# Mutating a minibinder against a PqqD family protein

The target is a PqqD family protein from an Actinomycetes bacterium.

Target sequence: MPGVPDVRPNPEVVFRRLEDEGVLVHLGTNRIYSLNRTGARLWELVAAGHGRSEVKEEMLSEFDVTEQQLEREIETLVSSLLDEGLFTVASSR

Starting binder sequence: NPKNLSEAYSEEDIEEMVEAMMAMIKYGFGIGPLYAPGFEKLSDEQQIEVADRLVAKHEEYMRAN

The two are predicted to dock like this:
């Protein structure tokens, strides 16, 4: 029953929030990133333990986008966060 | 390891990094990498300080506009 991907924030990453935007610092790689509203909201929902379908449902209700556009953006964001080591794959065990 | 050559980064150095990164934030899509030379050499506490100042300056900018 494991969906792909099951992700979580990397514990080496520091998040600082400003209203509905944010900043991430990866203390392990010494890189820093901005998150706009969509990025910060995705981070928040994943950090709270929400699954992929709930993340999509919540964001679809909050942003003026089509479902197809949102699905593509979520895939891109998650891939970028994984590539930068900001998300990690949750343990399958 | 050549890290022994670096001297402590000053308040002015950190502020320059913050200002350069502020200019980049306006165009982020979802997530945007930020850079300023030397950020990677900062201590953990200094890197967090940069993040705290970015948040504070962004809030000031939004209030002014």
């Amino acid at each position: 029953m494991p969906g792909v991907p099951d992700v979580r924030p990397n514990p080496e990453v520091v998040f600082r929030r400003l209203e509905d935007e944010g900043v991430l610092v990866h203390l392990g790689t010494n890189r820093i990133y901005s998150l706009n509203r969509t990025g910060a909201r995705l981070w928040e929902l994943v950090a709270a333990g929400h699954g992929r379908s709930e993340v999509k449902e919540e964001m679809l209700s909050e942003f003026d986008v089509t479902e197809q556009q949102l699905e593509r953006e979520i895939e891109t964001l998650v891939s970028s966060l994984l590539d930068e080591g900001l998300f990690t794959v949750a343990s399958s065990r | 390891n050549p890290k022994n050559l670096s001297e402590a980064y000053s308040e002015e150095d950190i502020e320059e990094m913050v200002e350069a990164m502020m200019a980049m934030i306006k165009y982020g899509f979802g997530i945007g990498p930020l850079y300023a030379p030397g950020f990677e050499k900062l201590s953990d506490e200094q890197q967090i300080e940069v993040a705290d100042r970015l948040v504070a300056k962004h809030e000031e900018y939004m209030r002014a506009n």

All structures here are computer models, and every effect on binding is predicted from them rather than measured.

## Design 1: Ala23Pro

Ala23, in the binder's second helix, has no consistent contact with the target. With proline there, the model finds the design more likely to bind, and it becomes the incumbent, the best design so far.

Pro23 also stays off the interface. Elsewhere, binder Ile25 now meets target Ser34 and binder Val55 meets target Val23, while binder His58 leaves target Leu18. Proline constrains the backbone, so it may help indirectly by adjusting the helix.

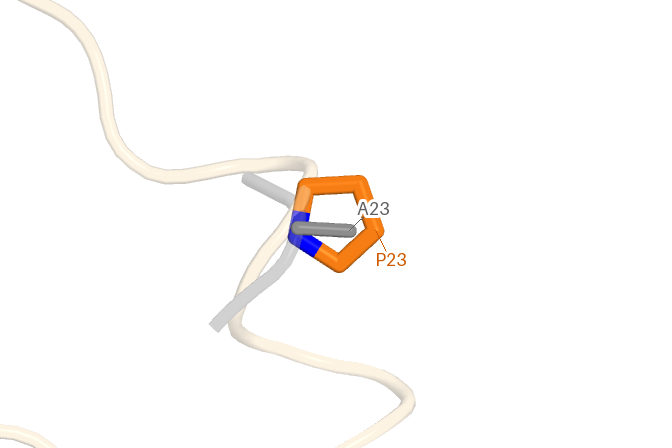
Ala23Pro, with the old side chain gray and the new one orange; target residues, blue in close-ups, are too distant to appear here. In every panel, a dashed line is a polar contact in that particular model; the text follows the consensus of the predictions, so the two can differ.

## Design 2: Phe39Gly/Gln47Ser

The binder's loop residue Phe39 rests against target Asn30, Arg31 and Ile32. Gln47, in the binder's third helix, hydrogen-bonds to the same Asn30. Shrinking both makes binding far less likely, by the model.

No reliable complex emerges. Glycine removes the aromatic ring and serine may be too short to reach target Asn30, so either mutation could be responsible.

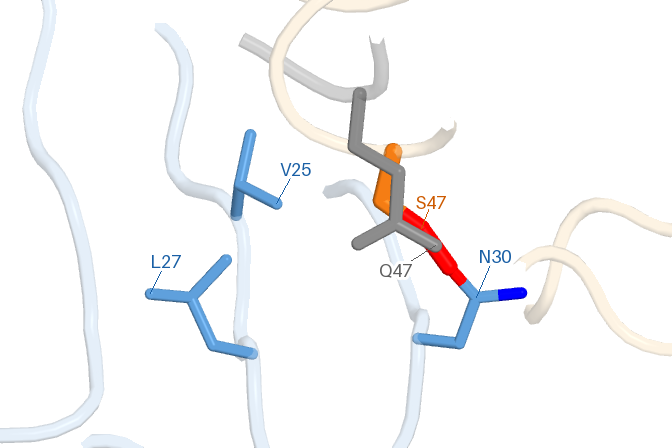
Gln47Ser beside target Val25, Leu27 and Asn30.

## Design 3: Asp52Ser/Glu59Asp

On the third helix, binder Asp52 forms a salt bridge with target Arg16, while binder Glu59 touches target Leu18 and lies near the like charge of target Glu19. The double mutant is predicted to be about as likely to bind as the incumbent, which stays.

Ser52 hydrogen-bonds to target Arg16, and Asp59 touches target Leu18 and Glu19. A neutral hydrogen bond may be an adequate substitute for the salt bridge, though the mutations could also offset each other.

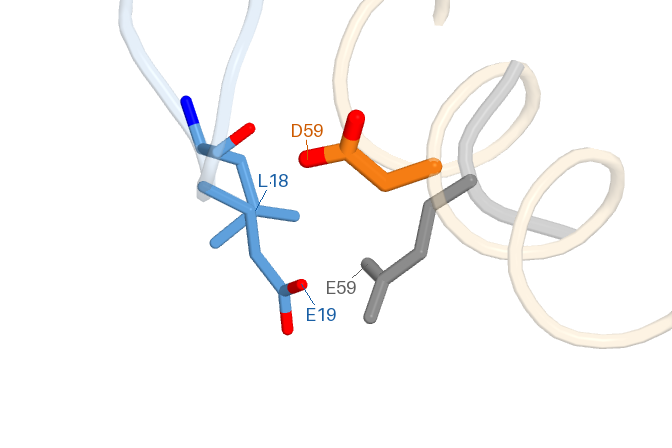
Glu59Asp with target Leu18 and Glu19.

## Design 4: Met21Asp/Pro33Trp/Asp44Thr

Binder Met21 (second helix), Pro33 (loop) and Asp44 (third helix) contact target Ile32, Tyr33 and Leu27, respectively. The model rates the triple mutant far less likely to bind.

It cannot place this binder with confidence. A charge beside the target's nonpolar Ile32 could be costly, as could trading a rigid proline for bulky tryptophan, but the effects cannot be separated.

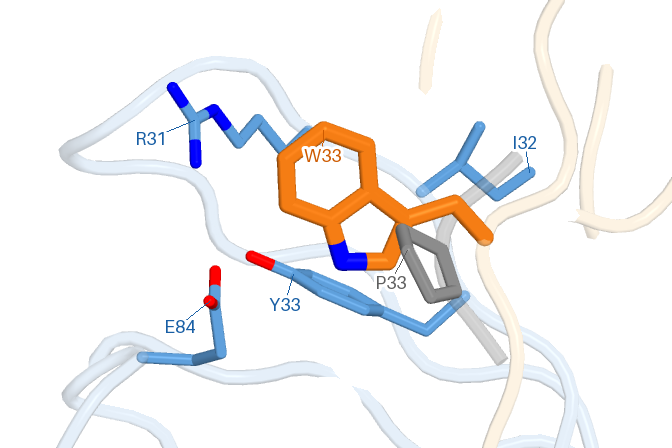
Pro33Trp among target Arg31, Ile32, Tyr33 and Glu84.

## Design 5: Ile31Thr/His58Trp

Ile31, in the binder's loop, lies against target Tyr33, Leu35 and Leu77. His58, in its third helix, hydrogen-bonds to target Glu21. By the model, this design is far more likely to bind, and both mutations join the incumbent.

Thr31 hydrogen-bonds to the backbone of target Ser34 while touching target Leu77 and Leu81. Trp58 spreads across target Glu21, Ser34, Leu35 and Asn36, and the third helix gains contacts with target Arg16 and Arg17. Threonine keeps a branched shape while adding a hydroxyl, and tryptophan offers a broader surface. Either or both may explain the gain.

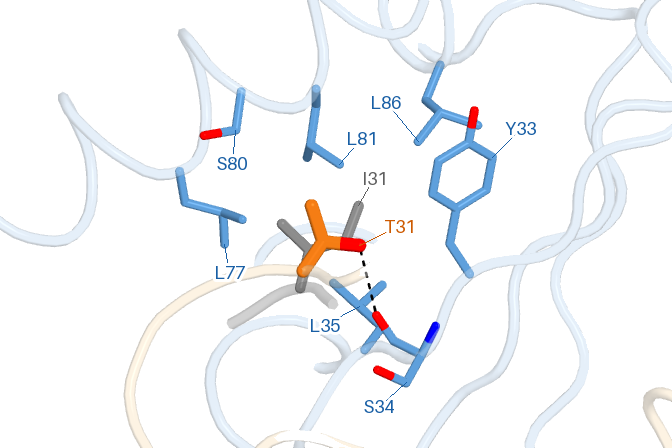
Ile31Thr with nearby target residues, including Ser34, Leu35, Leu77 and Leu81.

## Design 6: Asn1Ser/Lys41Glu/Val55Ala

Binder loop residues Asn1 and Lys41 have no lasting target contacts, whereas Val55, on the third helix, touches target Arg17 and Glu21. Binding becomes more likely in the model, and all three mutations carry forward.

Ser1 and Glu41 remain outside the interface, but the binder shifts. Its Ala55, Ile25 and Trp58 now gather at target Leu18, and its Thr31 touches target Leu35 and hydrogen-bonds to the backbone of target Asn36. Binder Gly28 and Phe29 let go of target Asn36 and Glu73, respectively. The smaller alanine may allow the helix to settle differently, although it is not tested alone.

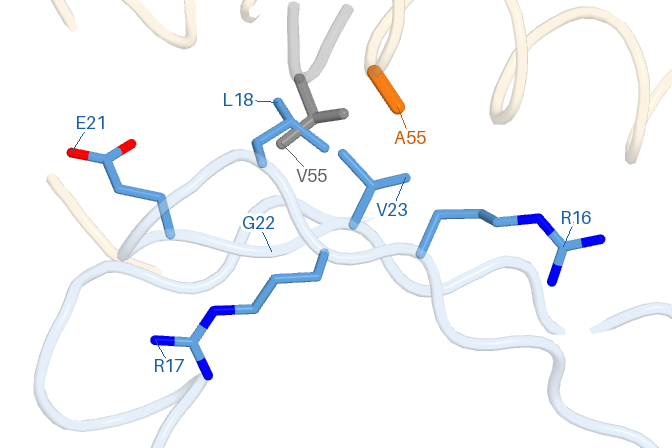
Val55Ala near target Arg16, Arg17, Leu18 and Glu21.

## Design 7: Gln47His/Trp58Leu

Binder Gln47 hydrogen-bonds to target Asn30, and binder Trp58 leans on target Leu18. Replacing them yields a design that the model considers far less likely to bind.

Its position on the target is uncertain. Histidine may not reproduce glutamine's hydrogen-bond geometry, and leucine supplies less packing surface than tryptophan.

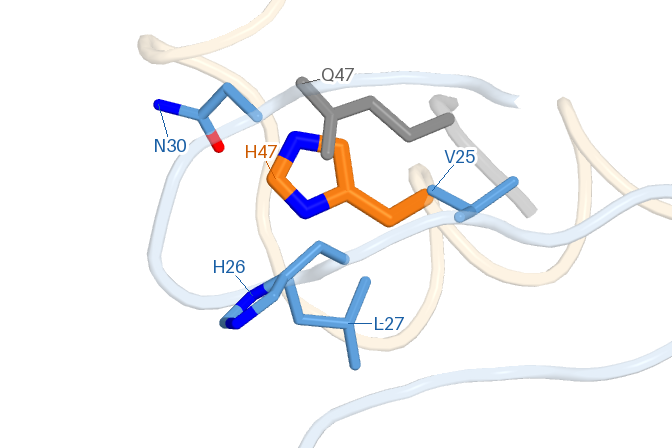
Gln47His next to target Val25, His26, Leu27 and Asn30.

## Design 8: Gly30Tyr/Phe39Ile

In the binder's loop, Gly30 hydrogen-bonds through its backbone to target Ser34, and Phe39 covers target Asn30, Arg31 and Ile32. The predicted likelihood of binding falls sharply.

The model finds no dependable arrangement. Tyrosine may crowd the loop or disfavor a backbone shape open to glycine, while branched isoleucine lacks phenylalanine's flat face.

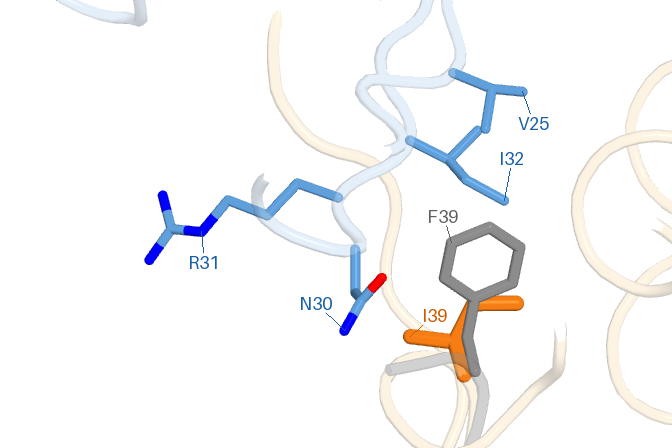
Phe39Ile with target Val25, Asn30, Arg31 and Ile32.

## Design 9: Met62Asn

Met62, near the end of the binder's third helix, contacts target Glu19. Asparagine leaves the design about as likely to bind, by the model, so the incumbent keeps methionine.

Asn62 only grazes target Glu19, and the loop's hydrogen bond to the backbone of target Asn36 passes from binder Thr31 to Gly30. The methionine contact seems to contribute little.

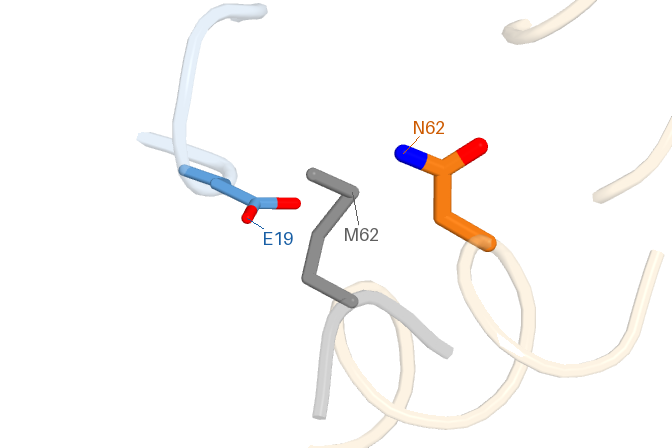
Met62Asn near target Glu19, with the old binder superimposed on the new pose.

## Design 10: Ile25Leu/Phe39Leu/Ala51Val

Binder Ile25 touches target Leu18, binder Phe39 spans target Asn30 through Ile32, and binder Ala51 sits against target Arg16. All three replacements are hydrophobic. The resulting design is far less likely to bind, according to the model.

No trustworthy interface is available to inspect. Shape probably matters as well as hydrophobicity: leucine cannot fully imitate a ring, and valine may overfill alanine's space.

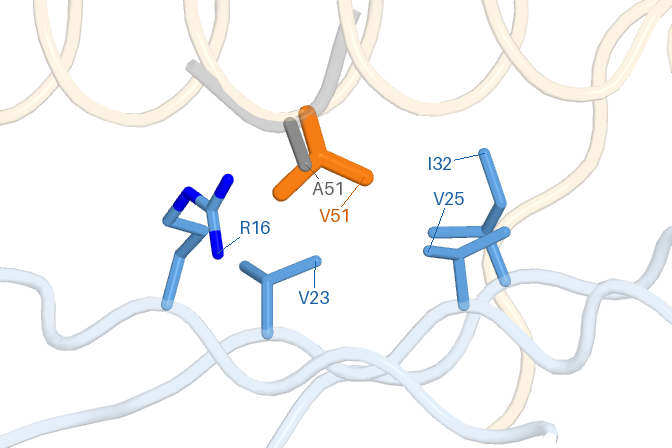
Ala51Val among target Arg16, Val23, Val25 and Ile32.

## Design 11: Met21Thr/Gly30Asn/Ile48Thr

Binder Met21 meets target Ile32, the backbone of binder Gly30 bonds to target Ser34, and binder Ile48 lies against target Val14 and Leu27. With polar side chains at all three positions, the model makes binding far less likely.

The complex cannot be predicted confidently. The threonines may cover these nonpolar patches poorly, and losing glycine may strain the loop.

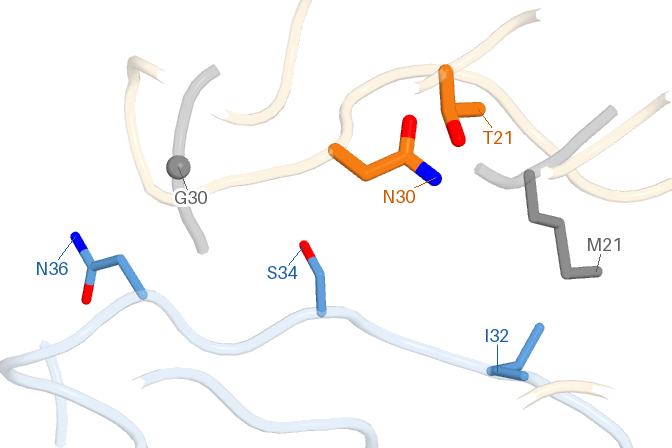
Gly30Asn and Met21Thr with target Ile32, Ser34 and Asn36, the variant overlaid on the earlier design's pose.

## Design 12: Leu34Glu

Leu34, in the binder's loop, pairs its backbone with that of target Ile32 and nestles against target Ile32, Tyr33 and Ser34. By the model, glutamate makes the design less likely to bind, and leucine stays.

Glu34 keeps these contacts and adds a hydrogen bond to target Ser34, but binder Gly32 loses a hydrogen bond to that serine. Binder Ala51 and Met62 also lose contacts. The new bond probably does not repay the cost of placing a charge against a partly nonpolar surface.

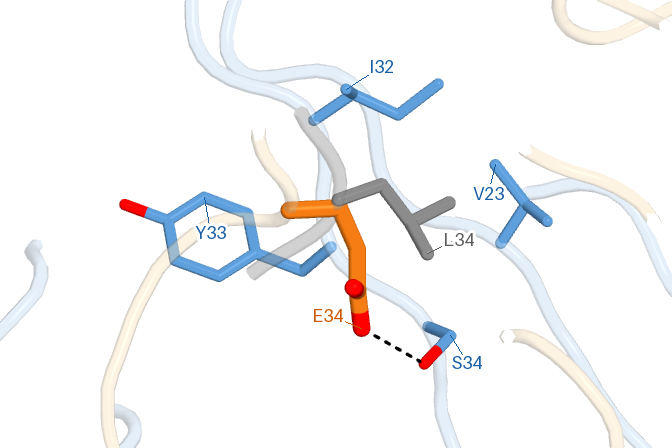
Leu34Glu beside target Val23, Ile32, Tyr33 and Ser34.

## Design 13: Leu34Met/Phe39Met

Binder Leu34 and Phe39 together cover the target strand from Asn30 to Ser34. With methionine at both positions, the design is predicted to be far less likely to bind.

Met34 preserves leucine's contacts, but Met39 retains only target Ile32, giving up Asn30 and Arg31. Binder Thr31 and Gly32 also lose hydrogen bonds. The contacts point toward the missing aromatic ring, though Met34 may share responsibility.

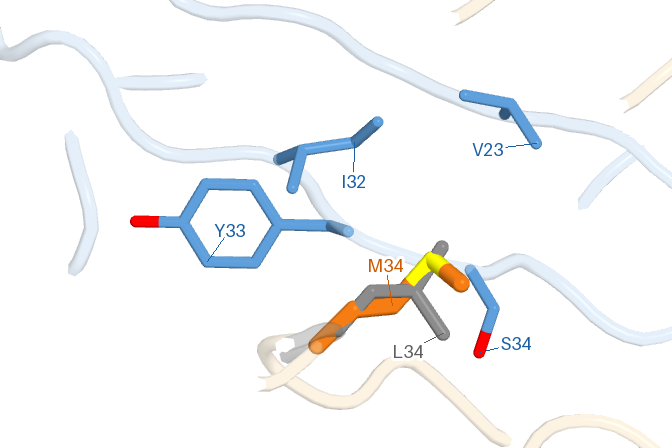
Leu34Met with target Val23, Ile32, Tyr33 and Ser34.

## Design 14: Leu34Ala/Asp44Asn/Leu54Asn

Binder Leu34 lies along target Ile32 through Ser34, while binder Asp44 and Leu54 touch target Leu27 and Val23, respectively. The model judges this combination far less likely to bind.

It offers no convincing placement. Removing both leucines plausibly strips away nonpolar packing, and the effect of neutralizing binder Asp44 remains unknown.

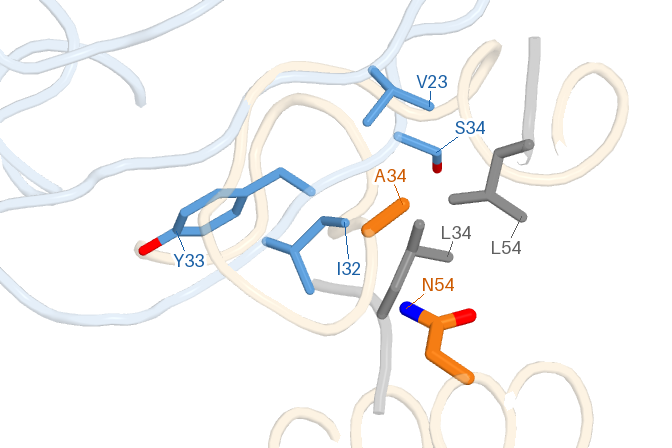
Leu34Ala and Leu54Asn near target Val23, Ile32, Tyr33 and Ser34, the variant overlaid on the earlier design's pose.

## Design 15: Phe39Lys/Asp44Arg/Ala55Arg

Positive charges replace binder Phe39, which meets target Asn30 through Ile32, and binder Asp44 and Ala55, which meet target Leu27 and Leu18. Binding is far less likely in the prediction.

The new contacts cannot be assigned reliably. Repulsion from target Arg16, Arg17 or Arg31 is plausible, as is crowding where arginine replaces alanine.

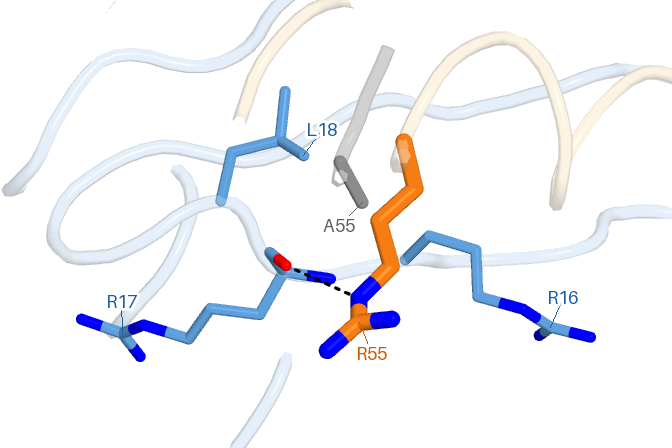
Ala55Arg alongside target Arg16, Arg17 and Leu18.

## Design 16: Thr31Ile/Gln47Leu/Ala56Val

Binder Thr31, here returned to isoleucine, touches target Leu35 and hydrogen-bonds to target Asn36. Binder Gln47 bonds to target Asn30, and binder Ala56 has no regular partner. By the model, this design is far less likely to bind, and the incumbent stands.

Ile31 rests against target Tyr33, Leu35 and Leu77, Leu47 still touches target Asn30, and Val56 just brushes target Leu18. Neither Ile31 nor Leu47 can hydrogen-bond through its side chain, which suggests that packing alone falls short at one or both positions.

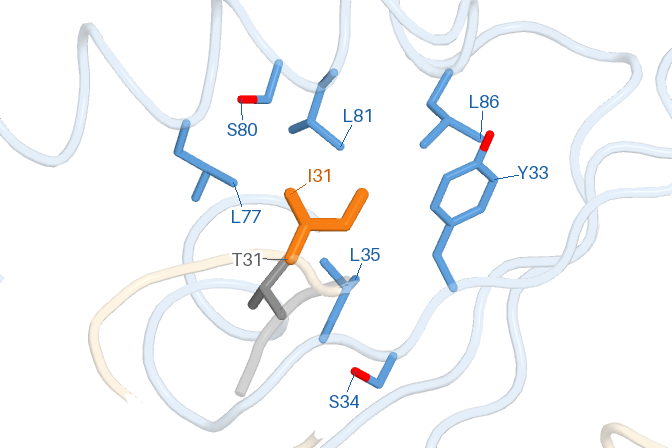
Thr31Ile with nearby target residues, including Tyr33, Leu35 and Leu77.

## The final design

The best design is design 6, which carries Asn1Ser/Ala23Pro/Ile31Thr/Lys41Glu/Val55Ala/His58Trp. By the model, it is far more likely to bind than the starting binder, and its interface is predicted with confidence.

Final binder sequence: SPKNLSEAYSEEDIEEMVEAMMPMIKYGFGTGPLYAPGFEELSDEQQIEVADRLAAKWEEYMRAN

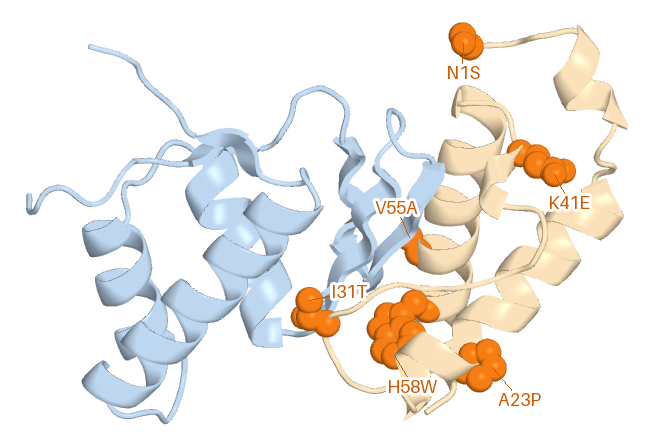
The final complex, with the target pale blue, the binder pale orange and side chains that differ from the start as orange spheres.

## What this target wants from a binder

The predictions favor a binder loop that pairs with the target's strand, backbone to backbone, joining binder Gly32 to target Ser34 and binder Leu34 to target Ile32. Around this pairing, they favor glycine at binder position 30, a small hydrogen-bonding threonine at 31, a nonpolar leucine at 34 and an aromatic ring at 39.

From the binder's helices, they favor hydrophobic side chains at 21, 48 and 54 to cover target Ile32, Val14, Leu27 and Val23, and glutamine at 47 to bond with target Asn30. A small alanine at 55 and a broad tryptophan at 58 share target Leu18. Binder positions 52, 59 and 62 appear more tolerant, and Pro23 shows that a predicted gain can come from outside the interface.

The predictions argue against glutamate at binder position 34. They also discourage removing the ring at 39, making the hydrophobic contacts polar, giving up the side-chain hydrogen bonds at 31 and 47, and adding positive charge near the target's arginines. Most of these preferences come from mutations made together, so they are less certain for any single position.